Biochemist: The target is a glutaredoxin domain-containing protein from Flavobacteriaceae: MKKSTAIILFLMLCLGQQLSAQQNQSKTTPVSEKKVMIVYGSDECHHCTDTKKYLKENNIEFVFYDIDKNQEALKEMLFKLKNANISLNNLSIPVIDKQGVIFTNDIPFEAFLKKLN

The starting antibody Fv, numbered sequentially along each chain, is: VH: QVQLVQSGAEVKKPGASVKVSCKASGYLFDAYNMHWVRQAPGQGLEWVGWISLLNGETFYAQKFRGRVTMTRDTSISTAYMELSRLRSDDTAVYYCARNLHFSTSPHSSFGPWGRGTLVTVSS VL: QAVLTQPPSVSGAPGQRVTISCTGSSSNSVNLDYLHWYQQLPGTAPKLLIYEAKYRLSGVPDRFSGSKSGTSASLAITGLQAEDEADYYCQSFDSSLDEYVFGGGTQLTVL

Predicted starting complex, target first:
Amino acid sequence: MKKSTAIILFLMLCLGQQLSAQQNQSKTTPVSEKKVMIVYGSDECHHCTDTKKYLKENNIEFVFYDIDKNQEALKEMLFKLKNANISLNNLSIPVIDKQGVIFTNDIPFEAFLKKLN
Amino acid sequence: QVQLVQSGAEVKKPGASVKVSCKASGYLFDAYNMHWVRQAPGQGLEWVGWISLLNGETFYAQKFRGRVTMTRDTSISTAYMELSRLRSDDTAVYYCARNLHFSTSPHSSFGPWGRGTLVTVSS
Amino acid sequence: QAVLTQPPSVSGAPGQRVTISCTGSSSNSVNLDYLHWYQQLPGTAPKLLIYEAKYRLSGVPDRFSGSKSGTSASLAITGLQAEDEADYYCQSFDSSLDEYVFGGGTQLTVL
């Protein structure tokens, strides 16, 4: 199997494992757990850097992953997009994980930024 | 470090074919488009085409359709460009270059670049 | 007919400002928001300087800048230095051809 096939197979295996974990996960999720927003993007992408600037200026906690430099972050982003049924055709970065809600930069950028609040 | 290492210089006769390789390291090879760009001696840059390493889709500039084939071998992180029925005006340095960042948009810039492969076509 | 037109050469003395233009052809087929600039030093591969008309790639000195107006984009170099002597190319995507296109290149000479 080629690397492309291995990536697709890896994503399918991760989806299967995630579904099994989801079936085992009960409604007793810890109440005090907080997830910071995750931003997947690139330092060479102006909407990504503007997104970071917006989050900092509005005092919104986040973790940024540069997917061009961090292969595991890229794989993680692709897995989340597939799991959320978001097409990779004409995909625009940044991609946001807001406490499990996955969305992309696919609307006018000012409206996209308002979704981060 | 992202690196694109290209195969060595080639000397070919008119009518032959050449296959140039571009081995990638330092990034998730399967996720990015690879572009091929050539530059004849003393001339400007000319885009040849791209291959999507995610799904293998290719698109070639009209000038090269019917003579160029782009392929990849994901098991060794390598892209290939083959040009057939060579003419003397195919003499050029052939570069591979990656999309700057992960994107499926057609508006990409290119970087990093390989160091180029000189292909000389002479009788 | 060239899709992106650049002057074949420009020159300047050290410390001066020079500009290099890149003009789209008659068809409005290139979106200048997605025009990029490359430097090619003698004997080397091109290197990206400016992406999407005006954003500097990391590590590019701030004396390099890009702008656009109407059907034309410009690369400006201030505080010109000897090592800036190179060929400069603009590049975009032509929607009528469905092809990536480069300008013809501009040779910058530092006097």
């Amino acid at each position: 199997m080629k690397k492309s096939t291995a990536i697709i197979l890896f994503l399918m295996l991760c989806l299967g494992q995630q579904l099994s974990a989801q079936q085992n996960q009960s409604k007793t999720t810890p109440v005090s757990e907080k997830k910071v927003m995750i931003v997947y993007g690139s330092d060479e992408c102006h909407h990504c850097t503007d997104t970071k600037k917006y989050l900092k200026e509005n005092n919104i906690e986040f973790v940024f992953y540069d997917i061009d430099k961090n292969q595991e972050a890229l794989k993680e982003m692709l897995f989340k997009l597939k799991n959320a049924n978001i097409s990779l055709n004409n995909l625009s970065i940044p991609v946001i994980d807001k406490q499990g809600v996955i969305f992309t930069n696919d609307i006018p950028f000012e409206a996209f930024l308002k979704k981060l609040n | 470090q992202v690196q694109l290492v290209q195969s060595g210089a080639e000397v070919k006769k008119p009518g032959a074919s050449v296959k140039v390789s571009c081995k990638a390291s330092g990034y998730l090879f399967d996720a990015y488009n690879m572009h091929w760009v050539r530059q004849a001696p003393g001339q400007g840059l000319e885009w040849v085409g791209w291959i999507s390493l995610l799904n293998g889709e290719t698109f070639y500039a009209q000038k090269f359709r019917g003579r160029v084939t782009m392929t990849r071998d994901t098991s060794i992180s390598t892209a290939y460009m083959e040009l057939s029925r060579l003419r003397s005006d195919d003499t050029a340095v052939y570069y591979c270059a990656r999309n700057l960042h992960f994107s499926t948009s057609p508006h990409s810039s290119f970087g990093p670049w390989g160091r180029g492969t000189l292909v000389t076509v002479s009788s | 007919q060239a899709v992106l037109t650049q002057p074949p050469s420009v020159s300047g003395a050290p410390g001066q400002r020079v500009t290099i233009s890149c003009t789209g052809s008659s068809s409005n087929s290139v979106n200048l928001d997605y025009l990029h600039w490359y430097q090619q030093l003698p004997g080397t591969a091109p290197k990206l300087l400016i992406y999407e008309a005006k954003y500097r790639l990391s590590g590019v000195p701030d004396r390099f800048s890009g702008s656009k107006s109407g059907t034309s984009a410009s690369l400006a170099i201030t505080g010109l230095q000897a090592e800036d002597e190179a060929d400069y190319y603009c590049q975009s995507f032509d929607s009528s051809l469905d092809e990536y296109v480069f300008g013809g290149g501009t040779q910058l000479t530092v006097l």

Structural biologist: All the structures and outcomes here are computed predictions, untested by experiment.

Biochemist: What does the first step, heavy-chain L53H, do?

Structural biologist: Predicted binding is about the same, so the starting design remains the running best. Neither side chain at this CDR-H2 position holds a steady contact with the target. The pose shifts and heavy-chain H101 gains a hydrogen bond to target S42, without evident benefit.

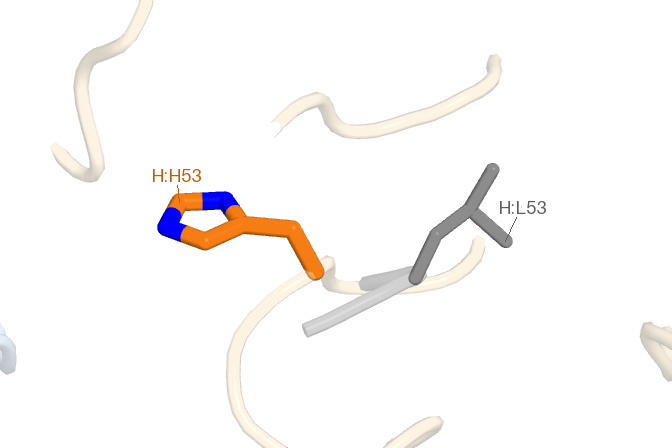
Heavy-chain L53H, with the old binder overlaid on the new pose, the old side chain gray and the new orange; target residues, blue in close-ups, are too distant to appear. Dashes in these pictures mark polar contacts in a single prediction; some don't hold up in repeat predictions, and the text doesn't count them.

Biochemist: And heavy-chain L53S?

Structural biologist: It scores level with the running best, so leucine stays. Serine also makes no lasting contact, while heavy-chain Y32 loses its packing against target L74. Position 53 seems to contribute little.

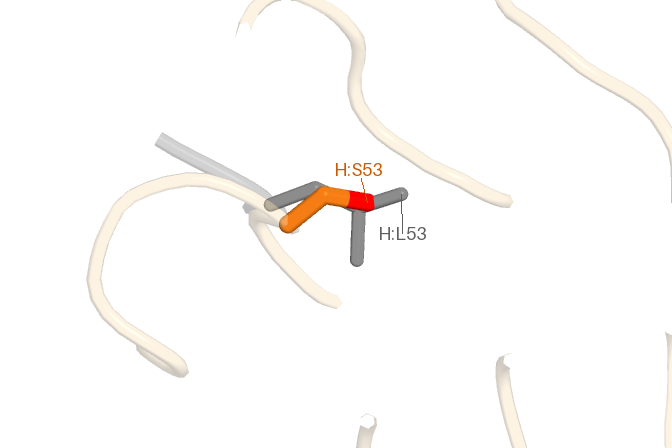
Heavy-chain L53S, with no target residue near enough to draw.

Biochemist: What about light-chain L57K, in CDR-L2?

Structural biologist: The modelled interaction is essentially unchanged, and the substitution is dropped. Lysine lies against target E44 as leucine does, and adds a salt bridge to it. The cost of stripping water from both charges may cancel their attraction.

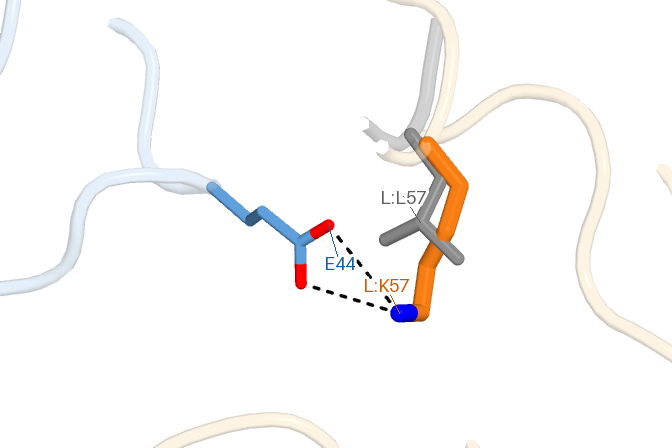
Light-chain L57K beside target E44.

Biochemist: How does heavy-chain N99P fare, in CDR-H3?

Structural biologist: It is predicted to improve binding and becomes the running best. Neither residue steadily touches the target, but the pose shifts and heavy-chain L28 now meets target Q71. Proline restricts the backbone, so it may favor a useful loop shape.

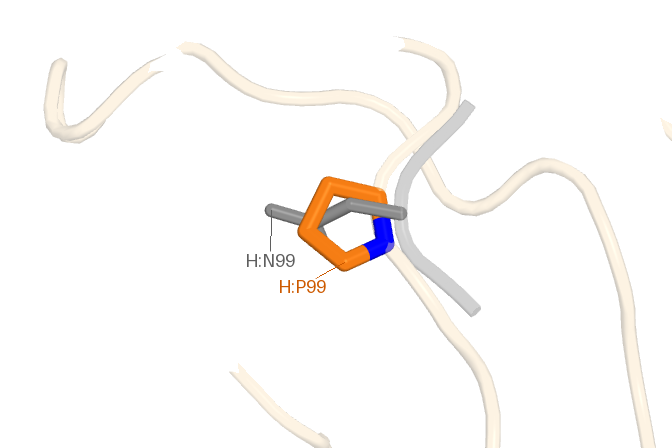
Heavy-chain N99P, with no target residue close enough to show.

Biochemist: Further along that loop, what comes of heavy-chain F102Y?

Structural biologist: This is a better predicted binder, and tyrosine is carried forward. Both rings nestle among target I67, L74, M77, L78 and L91, a hydrophobic patch suited to an aromatic side chain, while the backbone hydrogen-bonds to target D68. The pose shifts, but the unchanged contacts don't explain the gain.

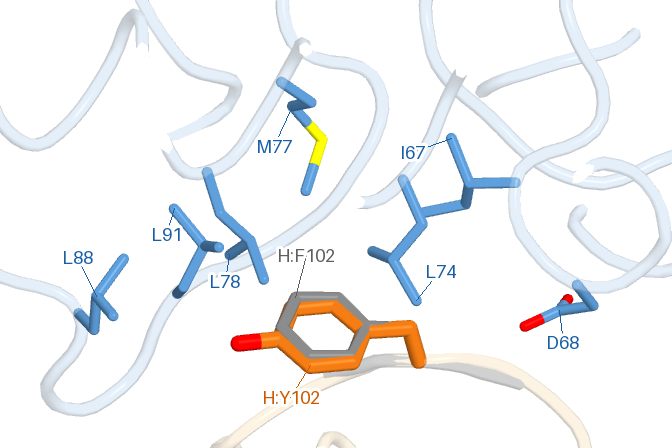
Heavy-chain F102Y among target I67, D68, L74, M77, L78, L88 and L91.

Biochemist: What happens with heavy-chain Y32R and L100K together?

Structural biologist: The modelled interaction gets much weaker, so neither is kept. In CDR-H1, Y32 hydrogen-bonds to target D68 and rests against target L74; arginine makes a salt bridge to D68 but gives up L74. At position 100, packing against target E44 becomes a hydrogen bond to its backbone.

The pose shifts too. Heavy-chain P106 reaches target N90, but heavy-chain L28 leaves target K75, and light-chain Y51 loses its packing with target E44 and its hydrogen bond to the target H46 backbone. Complementary charge apparently cannot repay these losses, though neither substitution can be blamed alone.

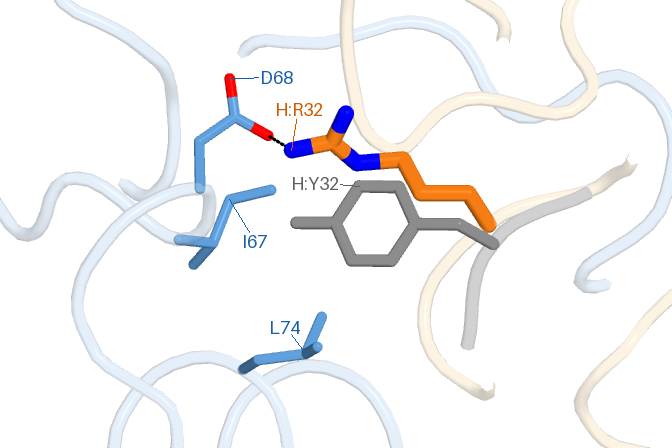
Heavy-chain Y32R near target I67, D68 and L74.

Biochemist: And heavy-chain H101Y, in CDR-H3?

Structural biologist: It scores far above the running best and takes its place. Histidine contacts target S42 and I93; tyrosine keeps both and extends to E44 and C45. The larger ring probably covers this loop surface more fully. That seems to outweigh the contacts lost between heavy-chain Y102 and target L78, light-chain Y51 and the target H46 backbone, and light-chain L57 and target E44.

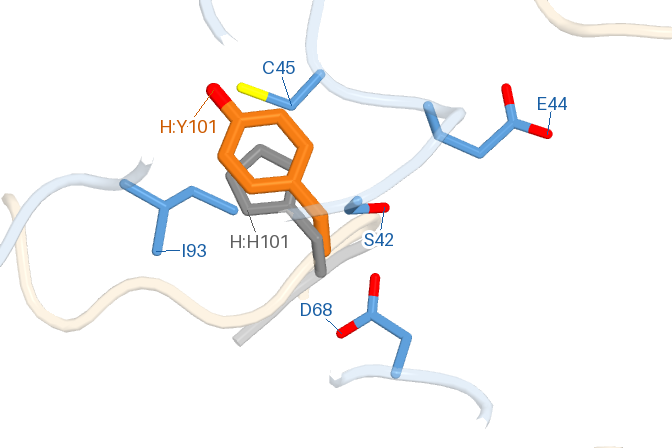
Heavy-chain H101Y with target S42, E44, C45, D68 and I93.

Biochemist: How about heavy-chain S105W with light-chain L57Y?

Structural biologist: The pair is computed to be unfavorable and is discarded. In CDR-H3, S105 only grazes target N90, L91 and S92, whereas tryptophan presses against S92 and forms a backbone-to-backbone hydrogen bond with L91. Light-chain Y57 makes fuller contact with target E44 than leucine does. These added contacts don't explain the decline, though the extra bulk might be hard to accommodate.

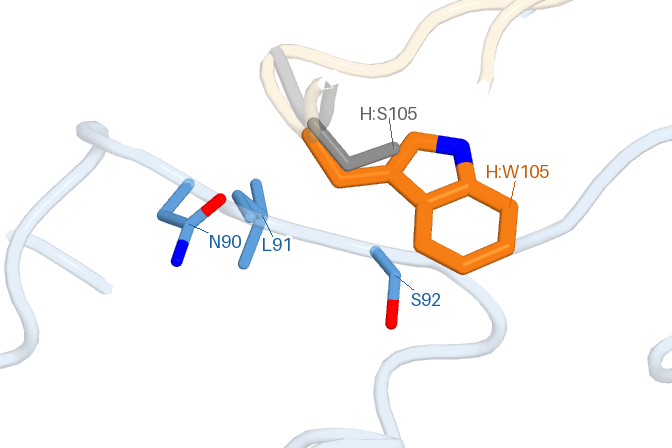
Heavy-chain S105W beside target N90, L91 and S92.

Biochemist: What does the step combining heavy-chain L100N and S105T give?

Structural biologist: A better predicted binder, so both enter the running best. Leucine at 100 sits against target E44, while asparagine merely brushes E44 and D68. Threonine at 105 turns glancing contacts into packing against target N90 and S92, and light-chain L57 settles back against target E44. Threonine's extra methyl group may suit this loop, but the credit belongs to the pair.

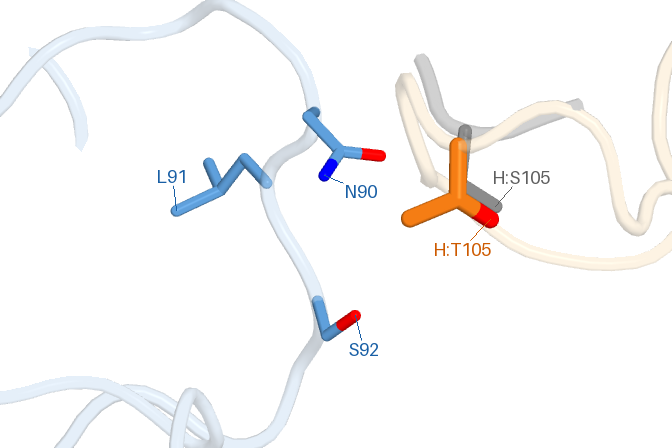
Heavy-chain S105T near target N90, L91 and S92, with the old binder overlaid on the new pose.

Biochemist: And heavy-chain L54I together with Y101W?

Structural biologist: They are predicted to impair binding, and both are left behind. In CDR-H2, isoleucine skims target L88, where leucine has no steady contact. Tryptophan at 101 meets the same target residues as tyrosine. Elsewhere, heavy-chain S103 loses its hydrogen bond to the target L91 backbone, and light-chain Y51 and E52 lose packing with target E44 and H46, respectively. The bigger ring may disturb its neighbors, but its effect isn't isolated.

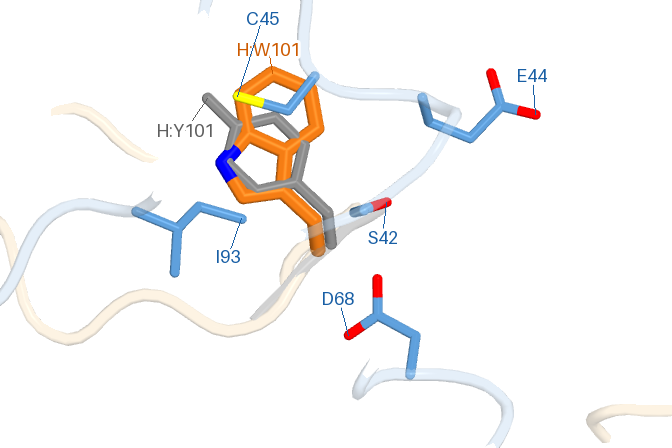
Heavy-chain Y101W with target S42, E44, C45, D68 and I93.

Biochemist: What follows from heavy-chain L28F plus T105P?

Structural biologist: That design scores far below the running best, which stands. In CDR-H1, phenylalanine keeps leucine's contacts with target Q71, L74 and K75. Proline loses threonine's packing against target N90 and S92. Heavy-chain T104 also loses its backbone-to-backbone hydrogen bond with target L91, and light-chain Y51 its packing with target E44. Proline may bend CDR-H3 away from the target here, although phenylalanine could contribute.

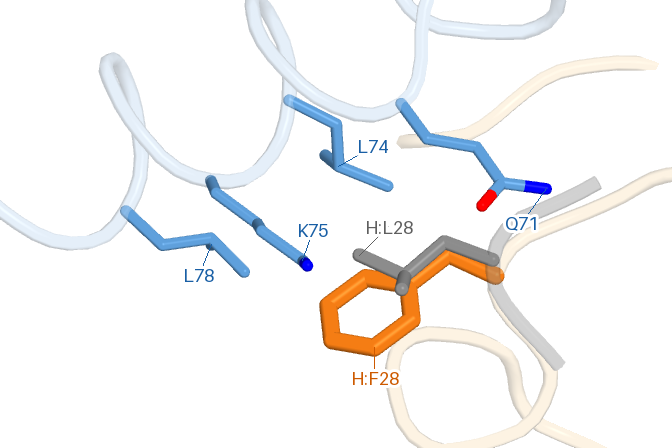
Heavy-chain L28F beside target Q71, L74, K75 and L78.

Biochemist: What does heavy-chain Y102L do?

Structural biologist: It is computed to be strongly unfavorable, so tyrosine stays. Leucine retains the contact with target I67 and the backbone hydrogen bond to target D68, but loses target L74, M77 and L91. Hydrophobicity alone seems insufficient: spanning this patch appears to take the reach of a ring, which both phenylalanine and tyrosine have.

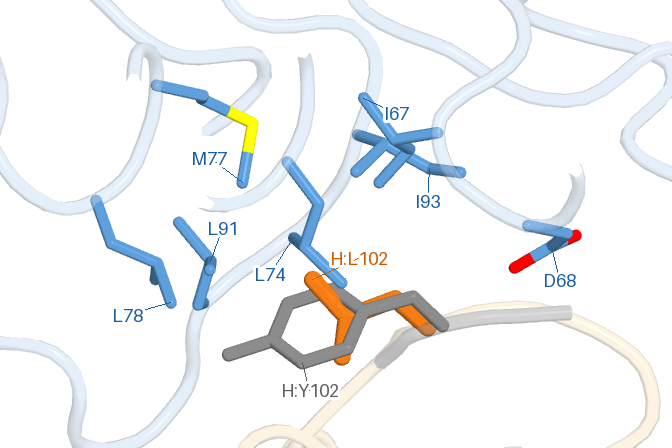
Heavy-chain Y102L among target I67, D68, L74, M77, L78, L91 and I93.

Biochemist: And heavy-chain A31M, in CDR-H1?

Structural biologist: It makes a much poorer predicted binder, and alanine is retained. Both side chains lie against target L74, so the contacts offer no explanation. There may simply be too little room beside that helix for methionine.

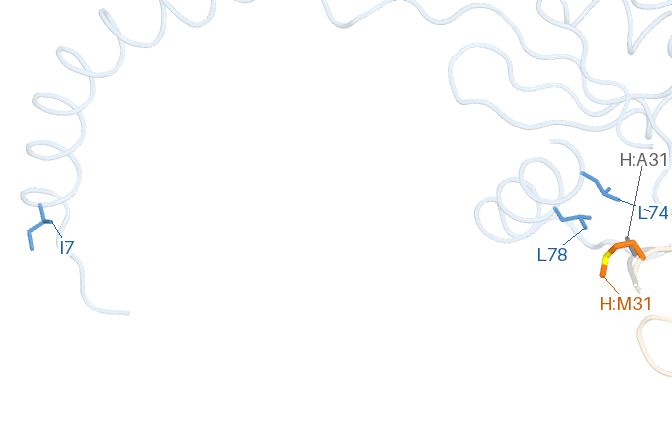
Heavy-chain A31M with target I7, L74 and L78.

Biochemist: How does heavy-chain N100S compare?

Structural biologist: The modelled interaction gets weaker, so asparagine remains. Either residue only lightly touches target E44 and D68, and light-chain Y51 even gains packing with target C45. The contacts leave this unexplained; position 100 might act through the shape of CDR-H3.

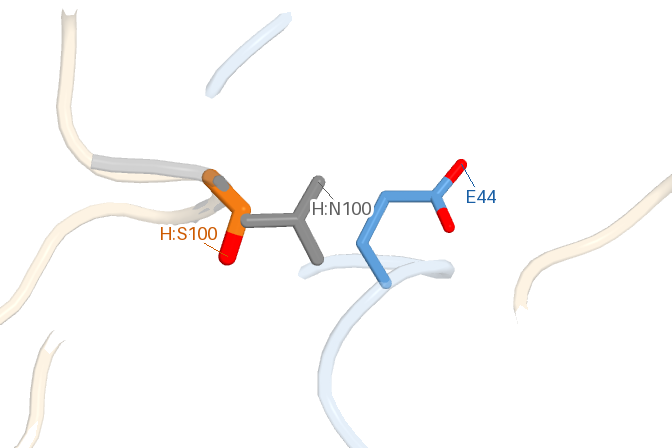
Heavy-chain N100S near target E44.

Biochemist: What about light-chain Y51T, in the framework?

Structural biologist: Predicted binding hardly changes, and the running best keeps tyrosine. That tyrosine lies against target E44 and H46 and hydrogen-bonds to their backbones. Threonine keeps none of this, and light-chain L57 also loses its packing with target E44. These contacts apparently add less than the structure suggests.

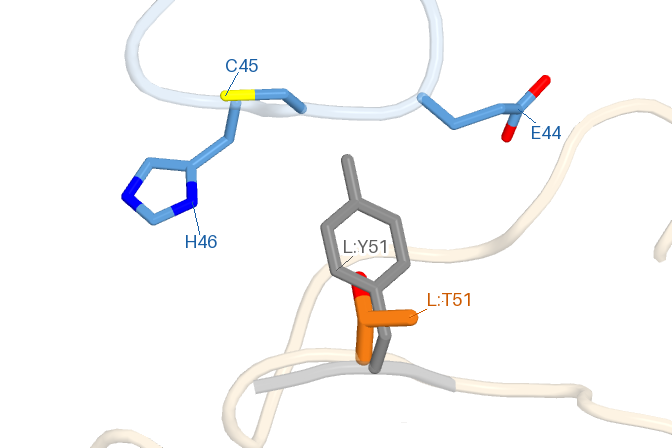
Light-chain Y51T beside target E44, C45 and H46.

Biochemist: Which design is best overall?

Structural biologist: The one carrying heavy-chain N99P, L100N, H101Y, F102Y and S105T, all in CDR-H3. It is a far better predicted binder than the start, with a confidently modelled interface. Its sequence is: VH: QVQLVQSGAEVKKPGASVKVSCKASGYLFDAYNMHWVRQAPGQGLEWVGWISLLNGETFYAQKFRGRVTMTRDTSISTAYMELSRLRSDDTAVYYCARPNYYSTTPHSSFGPWGRGTLVTVSS VL: QAVLTQPPSVSGAPGQRVTISCTGSSSNSVNLDYLHWYQQLPGTAPKLLIYEAKYRLSGVPDRFSGSKSGTSASLAITGLQAEDEADYYCQSFDSSLDEYVFGGGTQLTVL

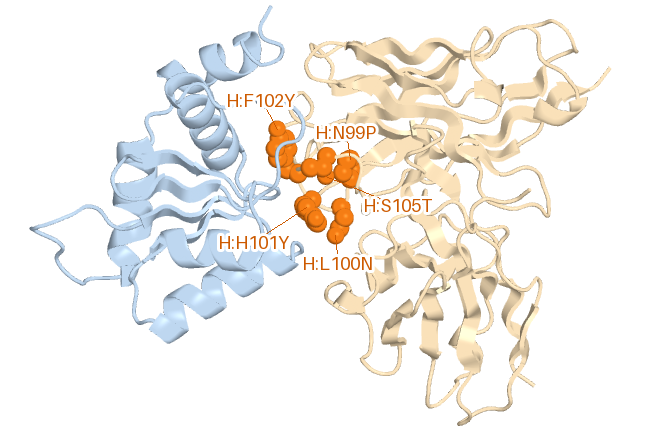
The final complex, with the target pale blue, the binder pale orange and side chains that differ from the start as orange spheres.

Biochemist: So what does this target want from a binder?

Structural biologist: The predictions favor tyrosines at heavy-chain 101 and 102, the first covering target S42, E44, C45 and I93, the second spanning target I67, L74, M77 and L91. Just before them, they favor proline at 99 and asparagine at 100, perhaps for loop shape. After them come small polar residues: heavy-chain S103 and T104 hydrogen-bond to the target backbone around L91, and T105, favored together with N100, fits against target N90 and S92.

In CDR-H1, the favored design sets heavy-chain L28, a small A31 and Y32 against the target helix bearing L74, with Y32 also hydrogen-bonding to target D68. Light-chain Y51, E52, Y55, L57 and S58 surround target E44 and H46, though positions 51 and 57 tolerate some change, as does heavy-chain 53.

On the heavy chain, the predictions argue against leucine at 102, methionine at 31 and serine at 100. They also disfavor positive charges at 32 and 100, tryptophan at 101 or 105, and proline at 105, with less certainty because each comes paired with another substitution.